# A Nanobody on the Helical Face of a Bacterial Protein-Tyrosine-Phosphatase

When hydrocarbon and polar groups share a protein surface, a binder must cover the former without depriving the latter of hydrogen-bond partners. The target here, a bacterial protein-tyrosine-phosphatase, poses this problem on a largely helical face, where leucine and valine lie among acids, amides and arginines.

Target sequence: MTAPDSTVSTVKVLFVCLGNICRSPSAEGMFRKYVVDAGLESRFEIDSAGTLDYHAGERADRRSEHAAQRRGIDISKHRARQIEPLDFERYDYILAMDKSNLANLERLCPAAHRHKLALMMSFAPTFGDEVPDPYYGDSAAFENVLDMLEKACRNFLTHIVEKQLLSSLKA

Starting nanobody sequence: QLQLVESGGGLVQAGGSLRLSCTASGSAYIMGWFRQGPGKEREFVAVISLNGRWIYYVDSVKGRFTISRDNAKNTLYLQMNSLKSEDTAVYYCAALELRGDRPNAYWGKGTRVTVSS

A model of the two together, with the target as the first chain:
């Protein structure tokens, strides 16, 4: 059987936090793990970005890397970047870690693409409204981020799969 | 075109068990079960990936239902335990195939499960 070619339609997902060194790289890695586990890697394009450029070019925070690694998630090759205008056009889902991130995205996002913006925790609202910034916290804060993202990412992937399956019923 | 054939439905008393099967004409990356109760829309029940490492259940069936697959036989299973009257529905097998320009979804014709109180 042939591998999928570059013209294959993909679902494009961008995770966004403030600095792109703790929460959004962890979300990117977690979601990629679930996508790979589901065998859907050829159907997804996954990235992360920050609302600020302060950390641009930097690796993920070592505490985030360590916590992710304990769960079998490798984010060691991550390099931080700021969100760019093209990202709003390119991505189908742009998921903010907290309300401050979302507000910043709403200010930057052209009206035509605002429907793509949502809070990450809208996919797991019983576990909180926002993914808290762990930067000034202890190791428990970093584990909590991953606990929340685990639930939200699993539910988000399920949402996409359900949407794909159910859309066929209209045909 | 992938074909899906469900079996194993029937009448069972509340608290009882039933095992559904779905035989596919080929492999698919994602397979799952949906159900449609009387006067309701079709709803998600459970999904499983090809390698079995991604499994997800709707909350109302967690702990009672178990999804599994036998890839050598292209067969999907749903073991339903501790059945309740609200589990009464037509159960549909679904598959998501990844070859081609976009994912293609396939559905079986369904198998009826009736849980008597």
């Amino acid at each position: 059987m042939t591998a999928p070619d570059s013209t294959v339609s993909t679902v494009k997902v961008l995770f966004v936090c403030l600095g792109n060194i703790c929460r959004s790289p962890s979300a990117e890695g977690m979601f990629r793990k679930y996508v790979v586990d589901a065998g859907l890697e050829s159907r997804f394009e996954i990235d992360s970005a920050g609302t600020l450029d302060y950390h641009a070019g930097e690796r993920a925070d070592r505490r985030s890397e360590h916590a992710a690694q304990r769960r079998g998630i490798d984010i060691s090759k991550h390099r931080a970047r700021q969100i760019e205008p093209l990202d709003f056009e390119r991505y189908d889902y742009i998921l903010a870690m907290d309300k401050s991130n979302l507000a910043n995205l709403e200010r930057l996002c052209p009206a035509a693409h605002r429907h793509k913006l949502a809070l990450m925790m809208s996919f797991a609202p019983t576990f909180g409204d926002e993914v808290p910034d762990p930067y000034y916290g202890d190791s428990a804060a970093f584990e909590n981020v991953l606990d929340m993202l685990e639930k939200a990412c699993r539910n988000f992937l399920t949402h996409i799969v359900e949407k794909q399956l159910l859309s066929s019923l209209k045909a | 075109q992938l074909q899906l054939v469900e079996s194993g439905g029937g009448l069972v008393q509340a608290g009882g068990s039933l095992r559904l099967s779905c035989t596919a004409s080929g492999s698919a990356y994602i397979m799952g079960w949906f159900r449609q109760g009387p006067g309701k829309e079709r709803e998600f029940v459970a999904v499983i990936s090809l390698n079995g490492r991604w499994i997800y259940y709707v909350d109302s069936v967690k702990g009672r239902f178990t999804i599994s697959r036998d890839n050598a036989k292209n067969t999907l299973y749903l073991q339903m335990n501790s059945l309740k009257s609200e589990d009464t529905a037509v159960y549909y097998c679904a598959a998501l195939e990844l070859r081609g320009d976009r994912p293609n979804a396939y559905w079986g014709k369904g198998t009826r499960v009736t849980v008597s109180s």

Numbering runs sequentially along each chain and follows no antibody scheme. All structures and changes in binding come from computation, not measurement. Each trial alters the best design so far, called the incumbent, and mutations are carried forward only where stated.

## CDR2, CDR3 and the surface around target Ala38

The first trial, S49M in CDR2, is predicted to leave the binder's hold looser than the incumbent's. Ser49 rests against target Ala38 and hydrogen-bonds to the backbone of target Asp37. Methionine has no hydroxyl to offer, but the variant cannot be placed reliably on the target, so the cause remains uncertain.

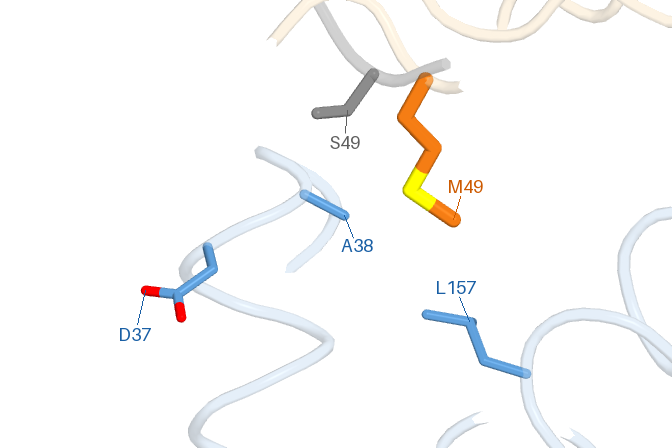
S49M beside target Asp37, Ala38 and Leu157, with the old side chain gray, the new one orange and target residues blue. Each close-up shows one of several predicted models, with close polar atoms joined by dashes; the description keeps to bonds found in a majority of the models.

It would seem that I55Q, at the end of CDR2, lowers predicted affinity. Ile55 makes no consistent contact with the target, and the glutamine variant yields no dependable model of the complex. Contacts do not explain this result.

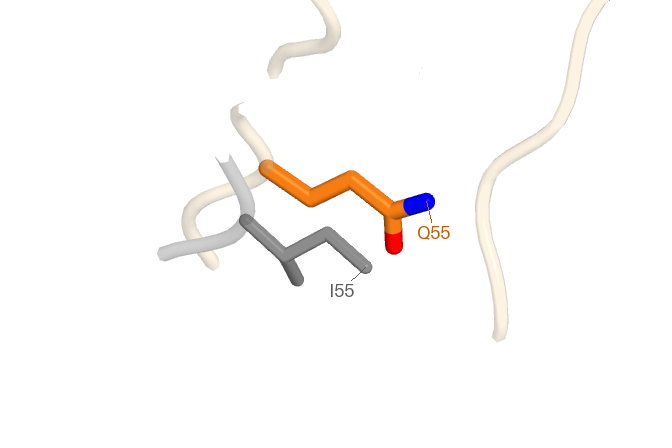
I55Q, with no target residue near enough to draw.

Relative to the incumbent, R99W in CDR3 makes the modelled interaction neither stronger nor weaker. Arg99 only grazes target Arg43, whereas tryptophan lies against target Arg43 and Phe44 and forms backbone-mediated hydrogen bonds with target Ser9 and Arg43. The binder also shifts: its Gly100 gains a hydrogen bond to target Gln164, its Arg53 stops packing against target Asp37, and its Leu98 loses both target Leu40 and a hydrogen bond to target Arg43. Gains and losses plausibly cancel.

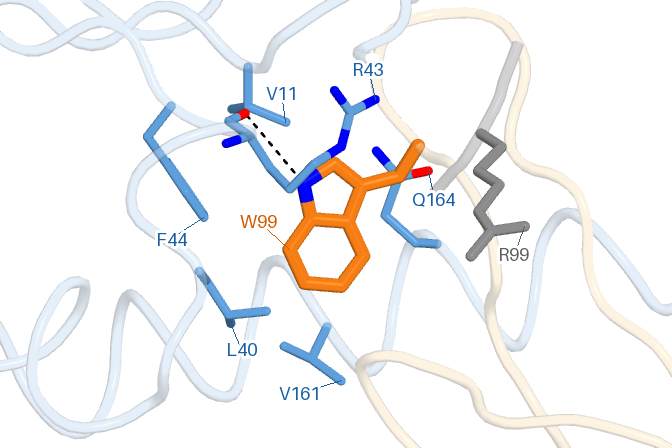
R99W near target Arg43, Phe44 and Gln164, with the old binder superimposed on the new pose.

W54H in CDR2 loosens the predicted hold compared with the incumbent. The indole of Trp54 spans two target helices, touching Asp37 and Ala38 on one and Leu157, Thr158 and Val161 on the other. Histidine is smaller and more polar, but without a trustworthy pose the loss cannot be assigned to any of these contacts.

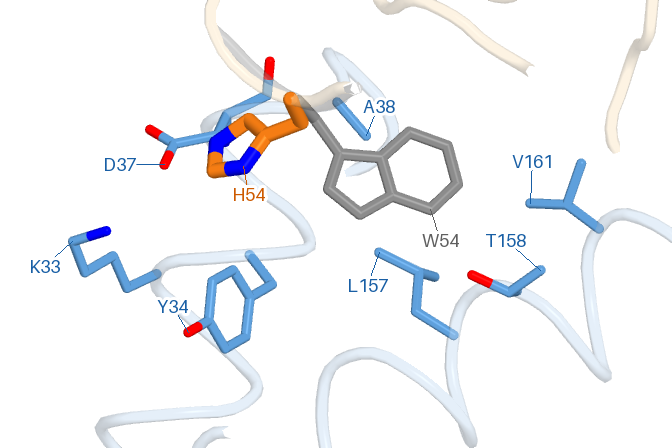
W54H overlaid on the earlier design's pose, among target residues including Asp37, Ala38, Leu157, Thr158 and Val161.

## CDR3 between target Arg43 and Gln164

L98Y in CDR3 would seem to leave predicted affinity far higher, and the variant becomes the incumbent. Like leucine, tyrosine lies against target Leu40 and Arg43, but it also hydrogen-bonds to target Gln164. The backbone hydrogen bond from position 98 to target Arg43 lapses, as does the packing of binder Arg53 against target Asp37. The likely advantage is that one side chain now covers hydrocarbon with its ring and reaches an amide with its hydroxyl.

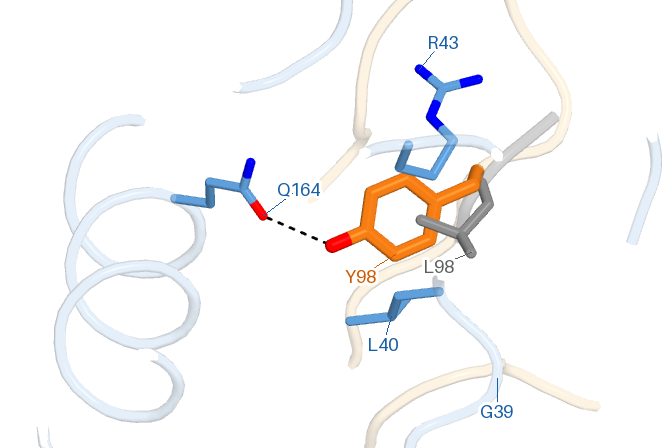
L98Y with target Gly39, Leu40, Arg43 and Gln164.

Relative to this incumbent, Y98D makes the computed interaction weaker. Aspartate stays against target Arg43 and forms a salt bridge with it, and binder Tyr29 also gains contact with that arginine. Position 98, however, no longer reaches target Leu40 or Gln164. An ion pair, which carries a cost in desolvation, apparently cannot replace them.

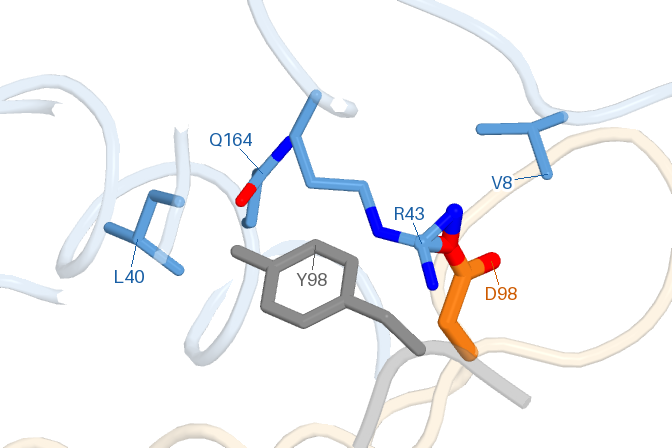
Y98D with target Val8, Leu40, Arg43 and Gln164.

L96I, earlier in CDR3, leaves the predicted hold far looser than the incumbent's. Leu96 touches target Gln164 and Leu165, while isoleucine retains only Leu165. Because the two side chains are isomers, shape is the probable cause: a branch nearer the backbone leaves less bulk at the tip.

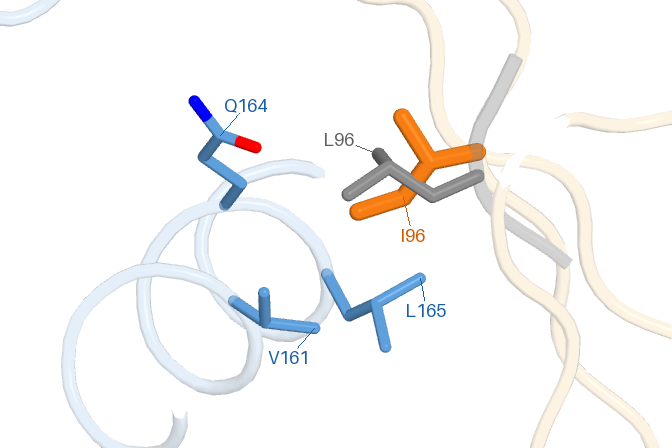
L96I with target Val161, Gln164 and Leu165.

## Along the helices bearing target Ala38 and Thr158

It would seem that S49F leaves predicted affinity about where it was. In this incumbent Ser49 simply touches target Ala38, as does phenylalanine. Nearby, binder Tyr29, Ile30 and Trp54 gain contacts with target Ala38, Val161 and Tyr34, respectively. Meanwhile Trp54 loses target Thr158 and Val161, and binder Arg53 loses its salt bridge to target Asp37. Since a ring is accommodated, bulk alone is unlikely to explain the methionine result.

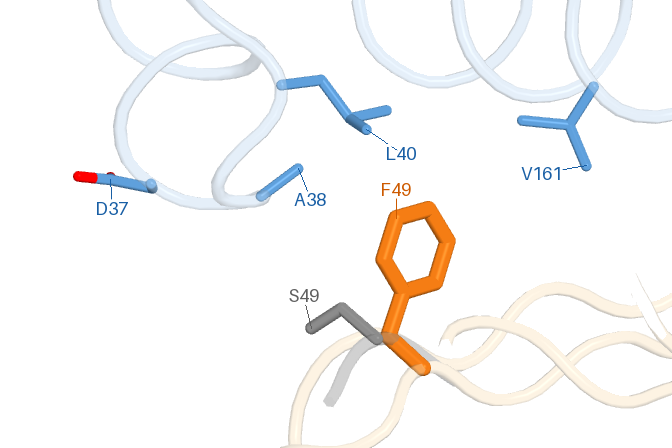
S49F with target Asp37, Ala38, Leu40 and Val161.

Relative to the incumbent, Y98K/A105N in CDR3 makes the predicted interaction far weaker. Tyr98 links target Leu40, Arg43 and Gln164, and Ala105 sits against target Leu165; the double mutant has no reliable pose. Lysine near arginine and an amide near leucine could both be unfavorable, but the trial does not separate them.

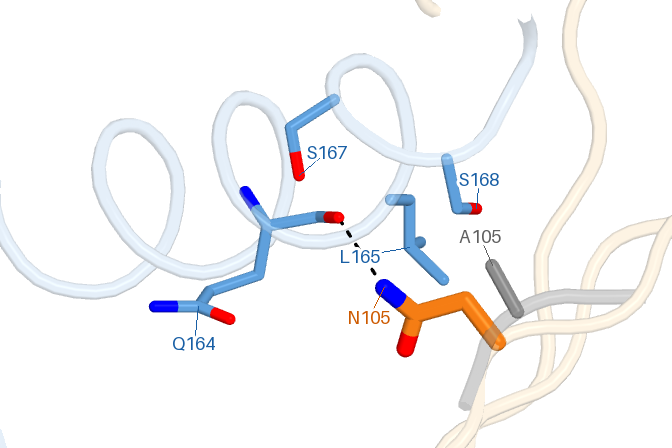
A105N with target Gln164, Leu165, Ser167 and Ser168.

P103T in CDR3 leaves the modelled hold much like the incumbent's. Proline rests on target Gln164, which threonine scarcely reaches. Binder Asp101 trades a backbone hydrogen bond with target Ser9 for packing against target Val8, apparently at little net cost.

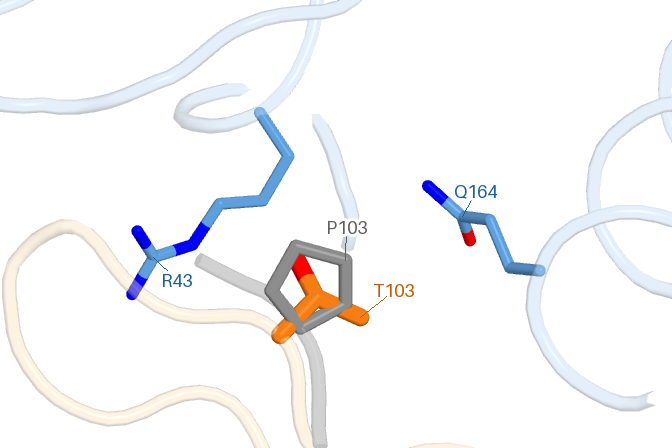
P103T with target Arg43 and Gln164.

W54P would seem to leave computed affinity where it was. Proline keeps none of the indole's contacts with target Ala38, Leu157, Thr158 and Val161, and binder Tyr56 loses its hydrogen bond to target Asn155. Other residues may compensate, as binder Ile55 meets target Ala38 and binder Phe44 meets target Leu165. Loss of the indole therefore seems insufficient to explain the histidine result.

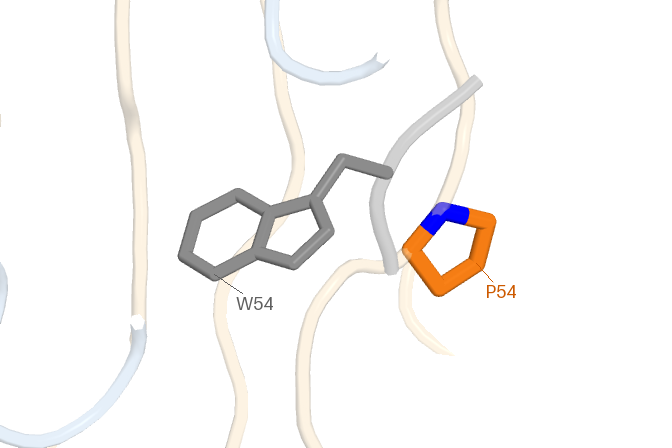
W54P, with the old binder superimposed on the new pose and no target residue near enough to draw.

Relative to the incumbent, Y56S, just beyond CDR2, makes the predicted interaction far stronger, and it is kept alongside L98Y. Tyrosine lies against target Arg154 and Thr158 and hydrogen-bonds to target Asn155. Serine engages only target Thr158, through both packing and a hydrogen bond. Elsewhere, binder Trp107 loses its hydrogen bond to the backbone of target Leu165. A hydroxyl held close to the binder's backbone may suit this threonine better than a projecting ring does.

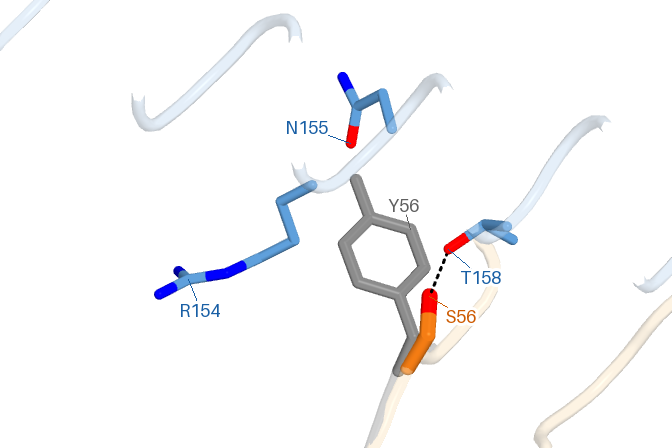
Y56S with target Arg154, Asn155 and Thr158.

## The rim and the CDR3 loop

R102K in CDR3 leaves the predicted hold about equal to the new incumbent's. Arginine has no persistent target partner, and lysine merely brushes target Ser9 and Arg43. With the charge conserved at a peripheral position, there is probably little to gain or lose.

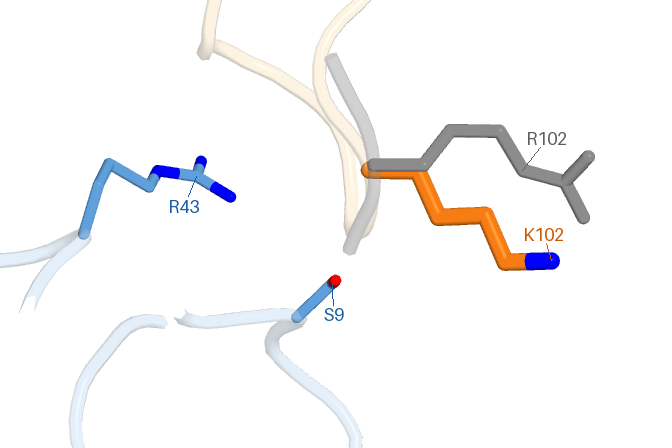
R102K with target Ser9 and Arg43.

It would seem that N51D in CDR2 leaves modelled affinity essentially unchanged. Asn51 hydrogen-bonds to the backbone of target Asp37, a residue that the new aspartate hardly contacts. Binder Ser49 and Trp107 regain hydrogen bonds to the target backbone at Asp37 and Leu165, respectively, which may offset the loss.

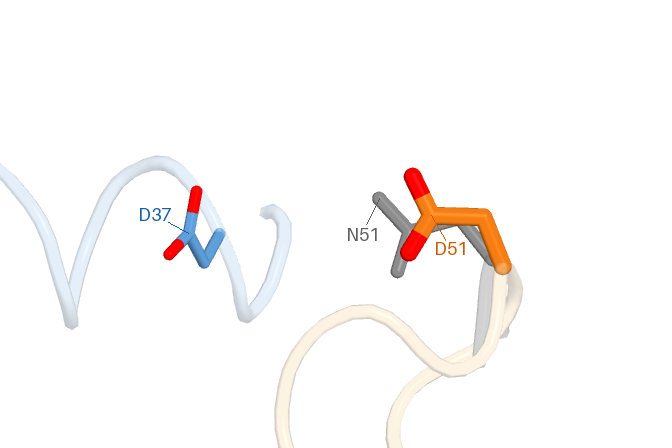
N51D with target Asp37.

L96I, now tried in the presence of Ser56, makes the predicted interaction weaker than the incumbent's. Once more, position 96 keeps target Leu165 and loses target Gln164. The penalty is less severe than before, but its recurrence supports a preference for leucine's shape.

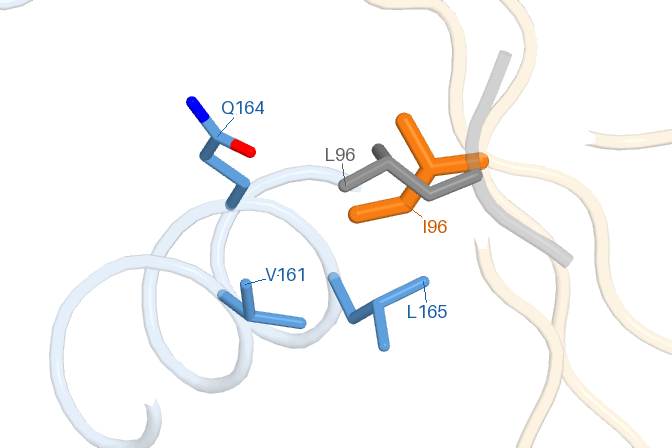
L96I beside target Val161, Gln164 and Leu165.

Y29D/N51S, in CDR1 and CDR2, leaves the predicted hold tighter, and both mutations join the incumbent. Position 29 gives up target Leu40 without finding a lasting partner, and Ser51 only skims target Asp37, where asparagine made a hydrogen bond. The gains appear elsewhere: binder Tyr98 adds packing against target Gln164, and binder Trp107 recovers its hydrogen bond to the backbone of target Leu165. The binder may settle better as a whole, though neither mutation can be credited alone.

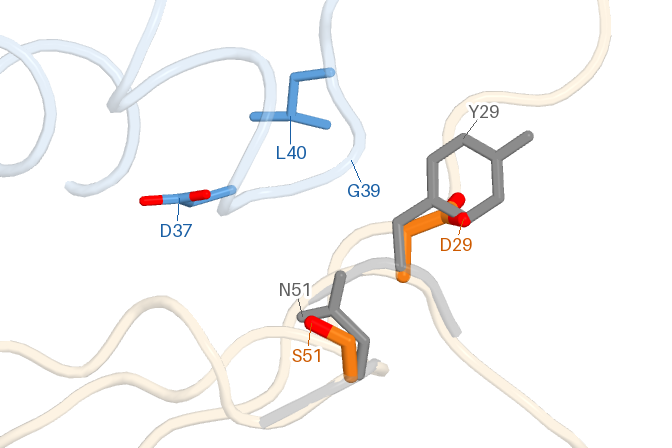
Y29D/N51S with target Asp37, Gly39 and Leu40.

Y98G/G100Q in CDR3 would seem to lower predicted affinity. Gly98 preserves a backbone hydrogen bond to target Arg43, which Tyr98 also makes in this incumbent, but forfeits all of the ring's packing and the bond to target Gln164. Position 100 loses its own backbone bond to target Arg43 and just grazes target Val8. A new salt bridge between binder Asp29 and target Arg43 apparently falls short of compensating, and each mutation's share of the loss is unknown.

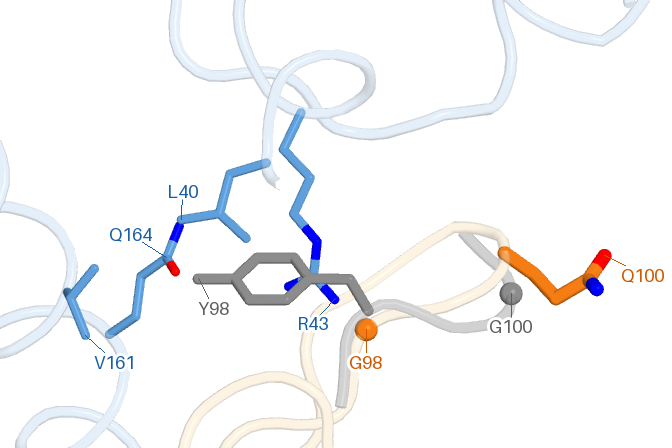
Y98G/G100Q with target Leu40, Arg43, Val161 and Gln164.

Relative to the incumbent, A95W at the base of CDR3 makes the computed interaction weaker. Alanine and tryptophan both make only glancing contact with target Leu165, so the interface offers no explanation. Crowding within the nanobody is one possibility.

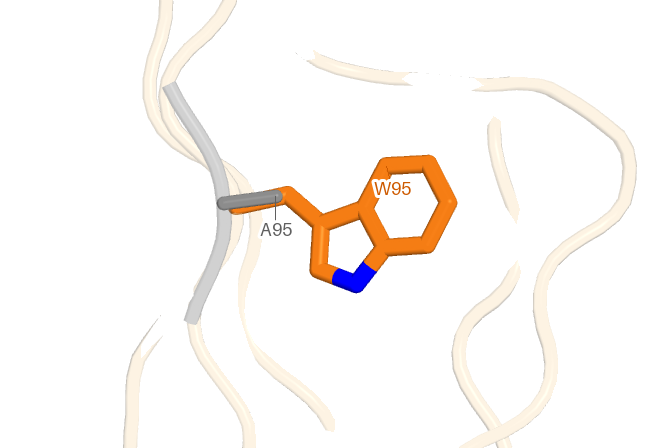
A95W, with no target residue within drawing distance.

## The interface as a whole

The best design carries Y29D/N51S/Y56S/L98Y. It is predicted to bind far better than the starting nanobody, and its interface is modelled with confidence.

Final sequence: QLQLVESGGGLVQAGGSLRLSCTASGSADIMGWFRQGPGKEREFVAVISLSGRWISYVDSVKGRFTISRDNAKNTLYLQMNSLKSEDTAVYYCAALEYRGDRPNAYWGKGTRVTVSS

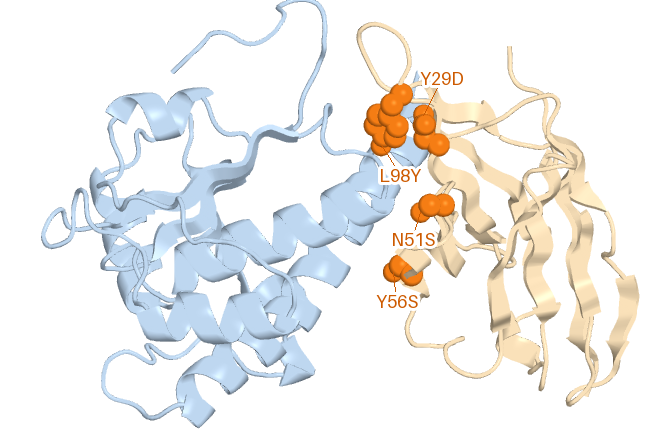
The final complex, with the target pale blue, the binder pale orange and side chains that differ from the start as orange spheres.

The predictions favor a binder that covers the target's leucines and meets the polar groups around them with well-placed hydrogen bonds. Binder Phe34, Ala94, Leu96, Ala105 and Trp107 surround target Leu165, while binder Phe44 covers target Thr158 and Glu162. At the edges, binder Arg53 pairs with target Asp37, and the backbones of binder Gly100 and Asp101 bond to target Arg43 and Ser9. Of these binder positions, only 96 is tested on its own.

The clearest preferences are for tyrosine at binder position 98, joining target Leu40, Arg43 and Gln164; a small hydroxyl side chain at 56, facing target Thr158; and leucine at 96, reaching both target Gln164 and Leu165. Binder Asp29 and Ser51 are favored as a pair. Positions 99, 102 and 103 tolerate the replacements tried, while 49 and 54 accept phenylalanine and proline, respectively, but not methionine and histidine.

The predictions argue against charge or glycine at 98, although only aspartate is tested there alone, and against isoleucine at 96, tryptophan at 95 and glutamine at 55. On this surface, they favor fit and hydrogen-bond placement over added bulk or an extra salt bridge.